# Designing a minibinder against FliT

The target is the flagellar protein FliT from Quatrionicoccus australiensis.

Target sequence: MPIAPELARLEQTFQEMLLAAKSENWALLASLENDSRSMLLNIEKSKVSRAQLKASLQRLLDCNQEITRRAKDRRSDIAFLLDAFAASAPGANG

Starting binder: SDEEEAIEIIISFAKNVGDLSVYEALALVYIYIEIKEALKEIKKDYKELEKLAKKAGIDDVDKLLDAVKKNN

This is the structural model for those sequences.
Amino acid sequence: MPIAPELARLEQTFQEMLLAAKSENWALLASLENDSRSMLLNIEKSKVSRAQLKASLQRLLDCNQEITRRAKDRRSDIAFLLDAFAASAPGANG
Amino acid sequence: SDEEEAIEIIISFAKNVGDLSVYEALALVYIYIEIKEALKEIKKDYKELEKLAKKAGIDDVDKLLDAVKKNN
């Protein structure tokens, strides 16, 4: 069964978001996330079957989990460096 | 706010699809709130890192982050 074009576009956009996260292009990811909101509104207007919607939601959730994991890893790397600069403050041993 | 926008999108989905389950509605909210919050925090922390690095004479924090990433 072919996926409704609106769902296919949304899933493609989430795949592009994952690629942006993999390349550490967080500005591009933010732009793509904003675009995805418009795509959700377009899906609202379409007659998408509940089964197709559920299947797409699972794939979007899987993609979101990986994007979020990479974002958390990036935050952890930033936090490590922030702590390293704080440890170089006067009197720090580290 | 970004939370209000995410909620509006979910309400719009519920109107169109009808009987979304509680879990399906929460999944949509989770997708948009979680990504948006992570992006806000990255932007905030990155700006703080740039300020500290510049004080230490370092202009390219991305190079530092690349080095940290390789060691993780």

All structures and binding outcomes here are computed predictions, and none has been tested by experiment.

## Step 1: L65->T

L65->T is a large predicted loss against the starting design, our baseline. Binder L65, in helix 3, lies against target R74, D77, I78 and L81, whereas the threonine variant cannot be reliably docked. A smaller, more polar side chain probably leaves this patch poorly covered.

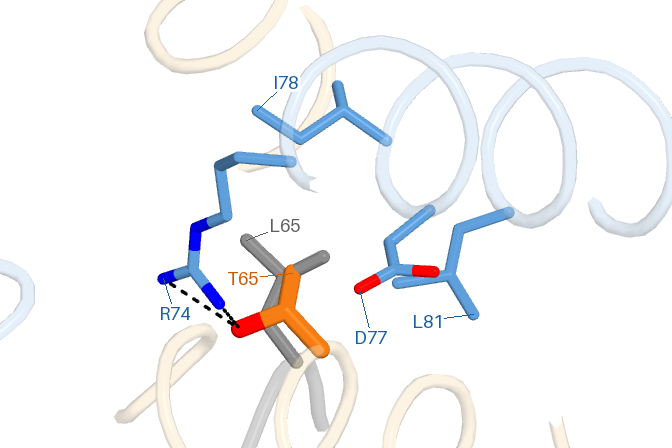
L65->T beside target R74, D77, I78 and L81, with the old side chain gray, the new one orange and target residues blue. Throughout, dashed lines are the polar contacts of just the one model drawn; the text counts only contacts that most of the models share.

## Step 2: L65->F

L65->F gives a predicted loss. Phenylalanine keeps leucine's neighbors, but binder E24 slips off target K54, and binder N72 loses its hydrogen bond to target D77. The site seems to need leucine's size and shape as well as its hydrophobicity.

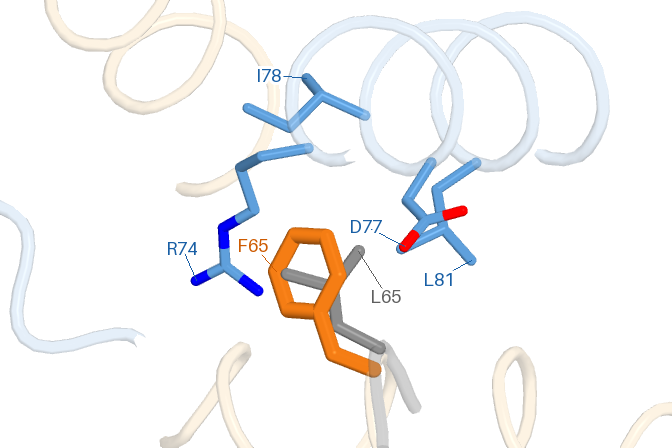
L65->F with target R74, D77, I78 and L81.

## Step 3: L20->W and A53->V

Together, L20->W and A53->V make no appreciable predicted difference. Binder loop residue L20 only grazes target R50 and L53, while tryptophan settles against L53. In helix 2, valine meets target F85 as alanine does, but binder L49 loses that contact. The changes may offset one another, and the baseline stays.

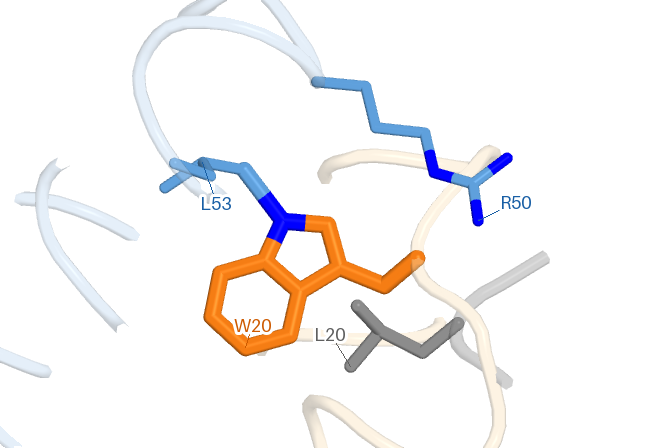
L20->W with target R50 and L53.

## Step 4: L20->I and L49->A

The prediction is level for L20->I with L49->A. Isoleucine in the loop remains peripheral, just brushing target L53. In helix 2, alanine gives up most of binder L49's packing against target I78, L81, L82 and F85. The contacts do not explain why this is tolerated.

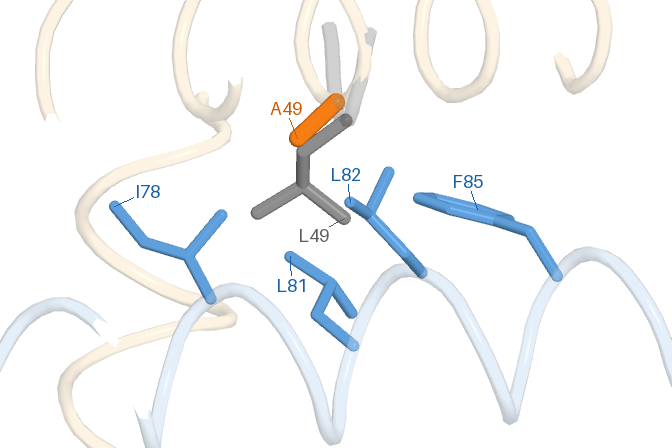
L49->A with target I78, L81, L82 and F85.

## Step 5: S12->K

S12->K brings a predicted gain and becomes the baseline. Binder S12, in helix 1, hydrogen-bonds to target E44; lysine bonds instead to the backbone of target L41. Binder I9 also comes against L41, and binder Y32 switches its hydrogen bonding from target S36 to R37. Lysine's reach may help seat helix 1, and its charge suits the nearby E44.

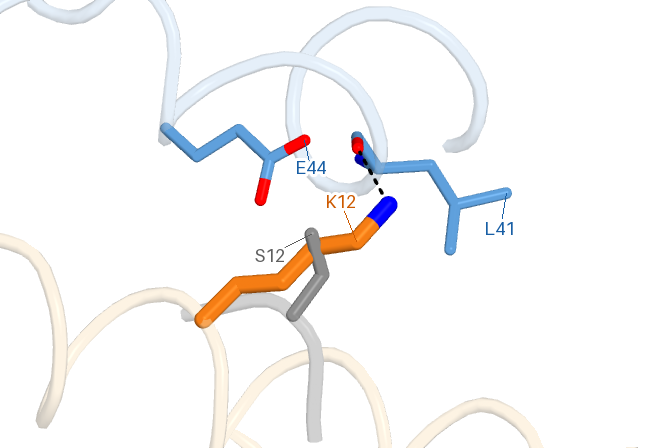
S12->K with target L41 and E44.

## Step 6: A38->L

A38->L is neutral in the prediction and is not kept. Alanine in binder helix 2 scarcely reaches target A71 and R75, whereas leucine contacts both, along with T68 and K72. However, binder K12 loses its bond to the target L41 backbone, which may cancel the extra packing.

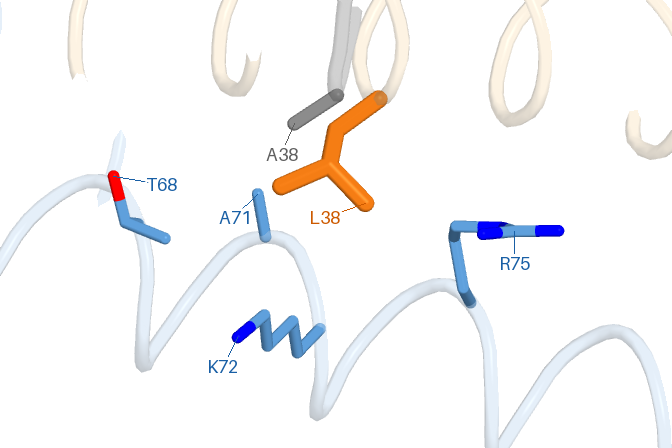
A38->L with target T68, A71, K72 and R75.

## Step 7: I42->N

A large predicted loss follows I42->N. Binder I42, in helix 2, nestles among target W26, A71, R74 and R75, and with asparagine no dependable binding arrangement emerges. The ring, methyl group and arginine stems probably form a nonpolar seat that suits an amide poorly.

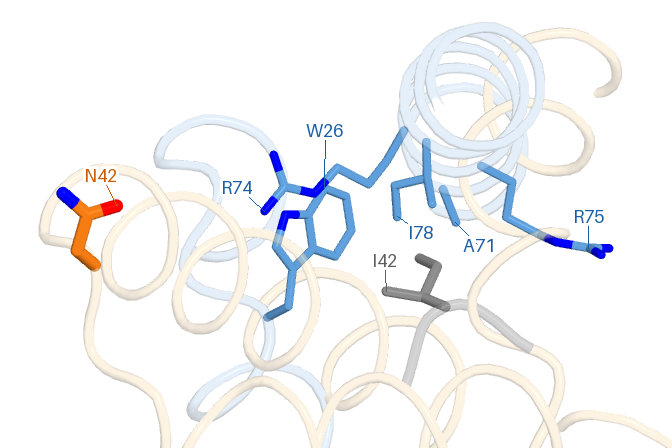
I42->N, laid onto the earlier design's pose, with target W26, A71, R74, R75 and I78.

## Step 8: I42->D

I42->D also produces a large predicted loss, again with no trustworthy placement on the target. Although target R74 and R75 offer positive charge, aspartate cannot stand in for isoleucine. Both replacements suggest that this site needs hydrophobic packing.

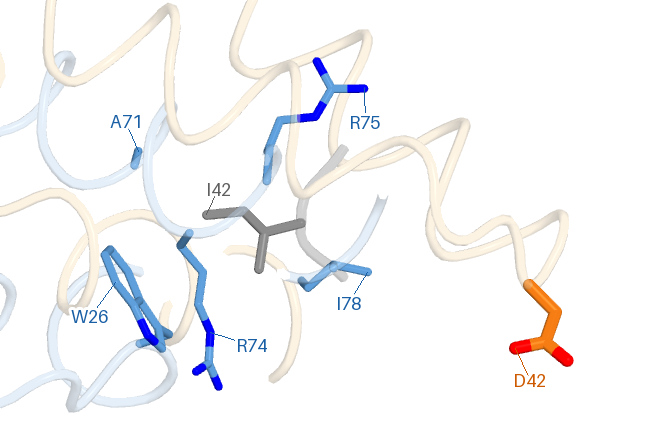
I42->D, laid onto the earlier design's pose, with target W26, A71, R74, R75 and I78.

## Step 9: E34->D

With E34->D, the result is a predicted loss. In the baseline, binder E34 of helix 2 only skims target N64 and T68, and aspartate skims T68 alone. That local difference explains little. The cost may lie in helix 1, where binder D2 loses a salt bridge to target R37, and binder I9 and K12 let go of target L41.

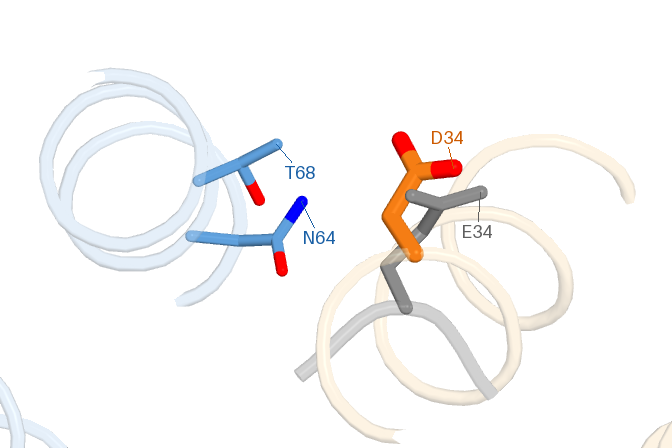
E34->D with target N64 and T68.

## Step 10: D2->L

D2->L leaves predicted binding essentially unchanged. Aspartate at the start of binder helix 1 pairs with target R37, which leucine hardly reaches. Binder K12 meanwhile trades its backbone hydrogen bond for packing against target L41 and a salt bridge to target E44, perhaps compensating. The baseline keeps D2.

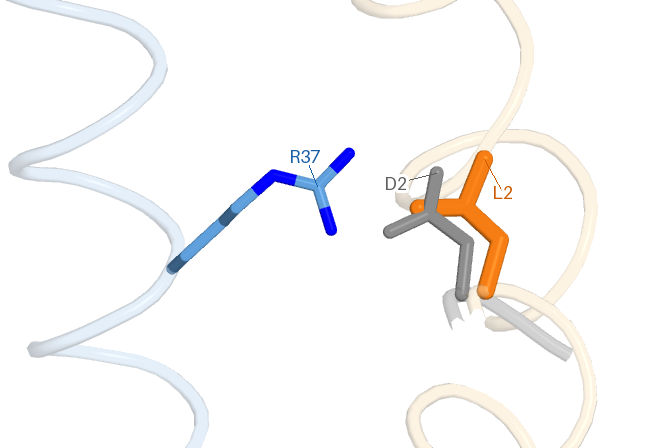
D2->L with target R37.

## Step 11: D45->M

Neither a gain nor a loss is predicted for D45->M. In binder helix 2, aspartate rests against target L82, and methionine extends the contact to R75, I78 and A79. Elsewhere binder V17 leaves target V48, and binder Y32 and K36 lose contacts with target R37. The broader local footprint brings no net benefit.

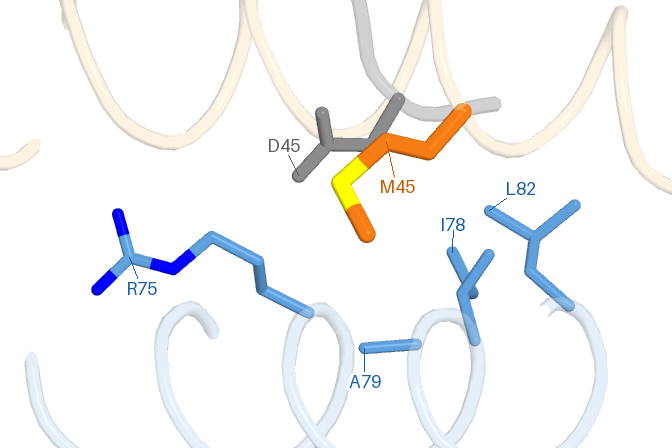
D45->M with target R75, I78, A79 and L82.

## Step 12: L52->S

L52->S comes out even in the prediction. Serine in binder helix 2 still touches target F85, as leucine does, although binder D45 and Y46 lose their packing against target L82 and I78. Other binder residues also surround F85, which may make this leucine dispensable.

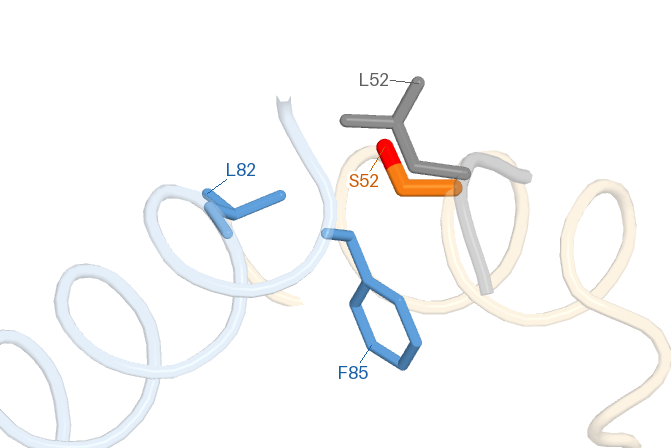
L52->S with target L82 and F85.

## Step 13: E8->Y

The prediction holds steady with E8->Y. Glutamate in binder helix 1 is at the fringe of target L41, while tyrosine lies against it, with no changes elsewhere. A ring is a reasonable partner for leucine, but this edge contact apparently adds little, and E8 stays.

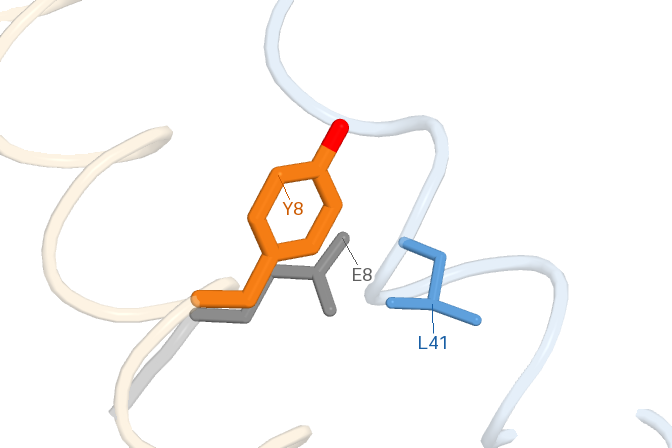
E8->Y with target L41.

## Step 14: N16->V and E34->T

N16->V with E34->T yields a predicted gain, and both enter the baseline. Binder N16, in helix 1, hydrogen-bonds to the backbone of target loop residues S46 and V48 and touches K47 and V48. Valine exchanges those bonds for packing against I43, E44 and V48, a largely nonpolar patch.

In helix 2, threonine hydrogen-bonds to target N64, which glutamate only skims. Binder K12 also gains a salt bridge to target E44 and joins binder E8 against target L41. Either replacement could be responsible, since neither is tried alone.

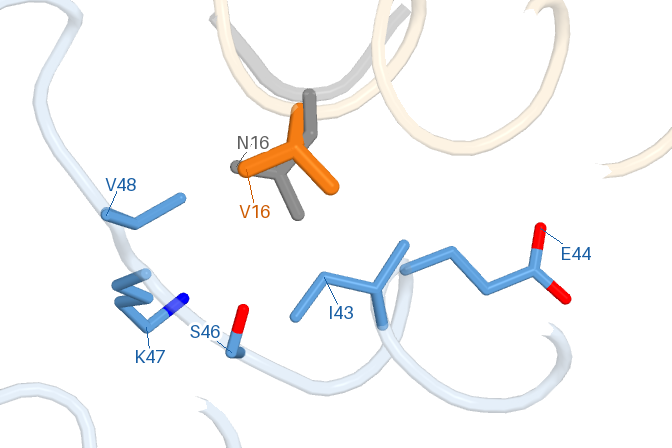
N16->V with target I43, E44, S46, K47 and V48.

## Step 15: I9->S

I9->S has no clear predicted effect. Binder I9, in helix 1, lies against target L40 and L41, whereas serine holds no lasting contact. Binder D2 and E5 also lose their salt bridges to target R37. Binder Y32 may make up the difference by engaging target F14, E33 and S36.

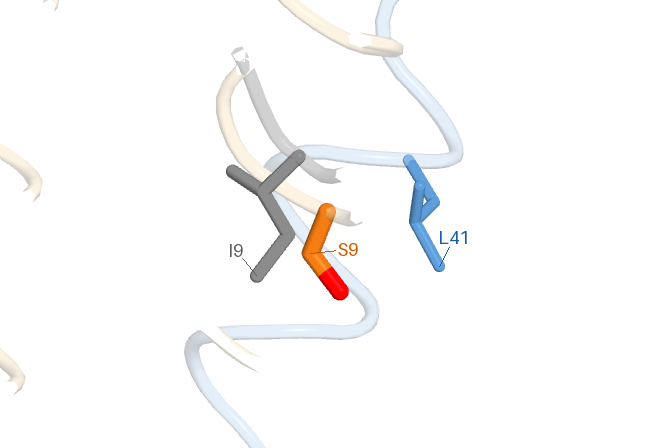
I9->S with target L41, the old binder laid onto the new pose.

## Step 16: I9->V

A predicted gain comes with I9->V, making it the baseline. Valine keeps isoleucine's contacts with target L40 and L41, and binder K36 gains packing against target E33. A smaller side chain that still reaches both leucines may let the helices settle better, though the contacts alone do not establish why.

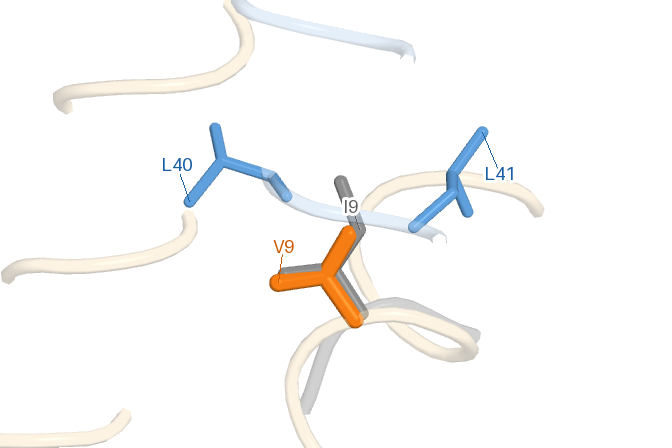
I9->V with target L40 and L41.

## Step 17: K36->G

For K36->G, the prediction is flat. Binder K36, in helix 2, lies against target E33 and R37, close to the arginine's like charge, while glycine retains only a faint contact with E33. Relief of repulsion may balance the lost packing and glycine's poor helix propensity. K36 remains.

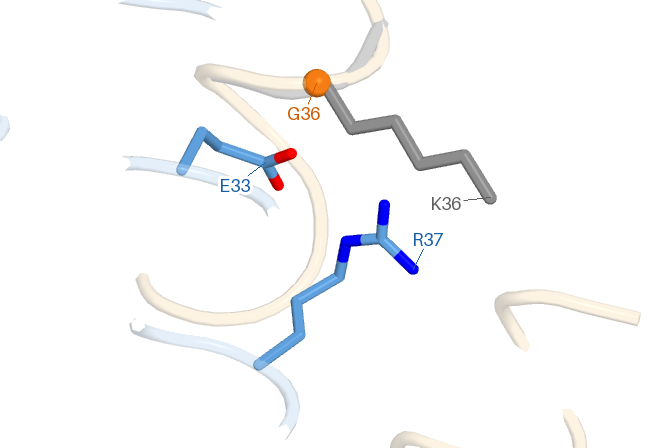
K36->G with target E33 and R37.

## The final design

The best design is the step 16 baseline, carrying I9->V, S12->K, N16->V and E34->T. It shows a large predicted gain over the start, with a confidently modelled interface.

Final binder: SDEEEAIEVIIKFAKVVGDLSVYEALALVYIYITIKEALKEIKKDYKELEKLAKKAGIDDVDKLLDAVKKNN

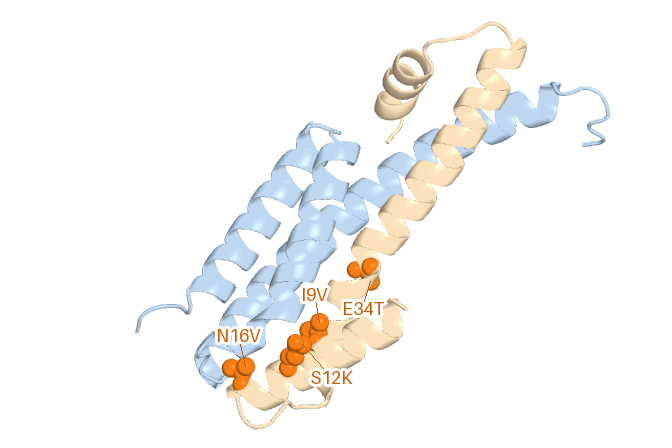
The whole final complex, with the target pale blue, the binder pale orange and side chains that differ from the start as orange spheres.

## What FliT wants from a binder

The predictions favor aliphatic anchors at binder positions 42 and 65: isoleucine against target W26, A71, R74 and R75, and leucine against target R74, D77, I78 and L81. They disfavor polar replacements at either site, and phenylalanine at 65. Binder F13, I31, I35 and L39 supply further modelled hydrophobic packing, though none is varied here.

Along helix 1, the predictions favor valine at 9 against target L40 and L41, and lysine at 12 reaching the L41 backbone and E44. Valine at 16, against target I43 and V48, is favored in combination with threonine at 34, which hydrogen-bonds to target N64. Aspartate at 34 is disfavored.

Larger side chains at binder positions 8, 38 and 45 add contacts without a predicted gain, and smaller ones at 36 and 52 carry no clear cost. Overall, the predictions favor preserving the anchors and refining the fit around them, with little reward for bulk alone.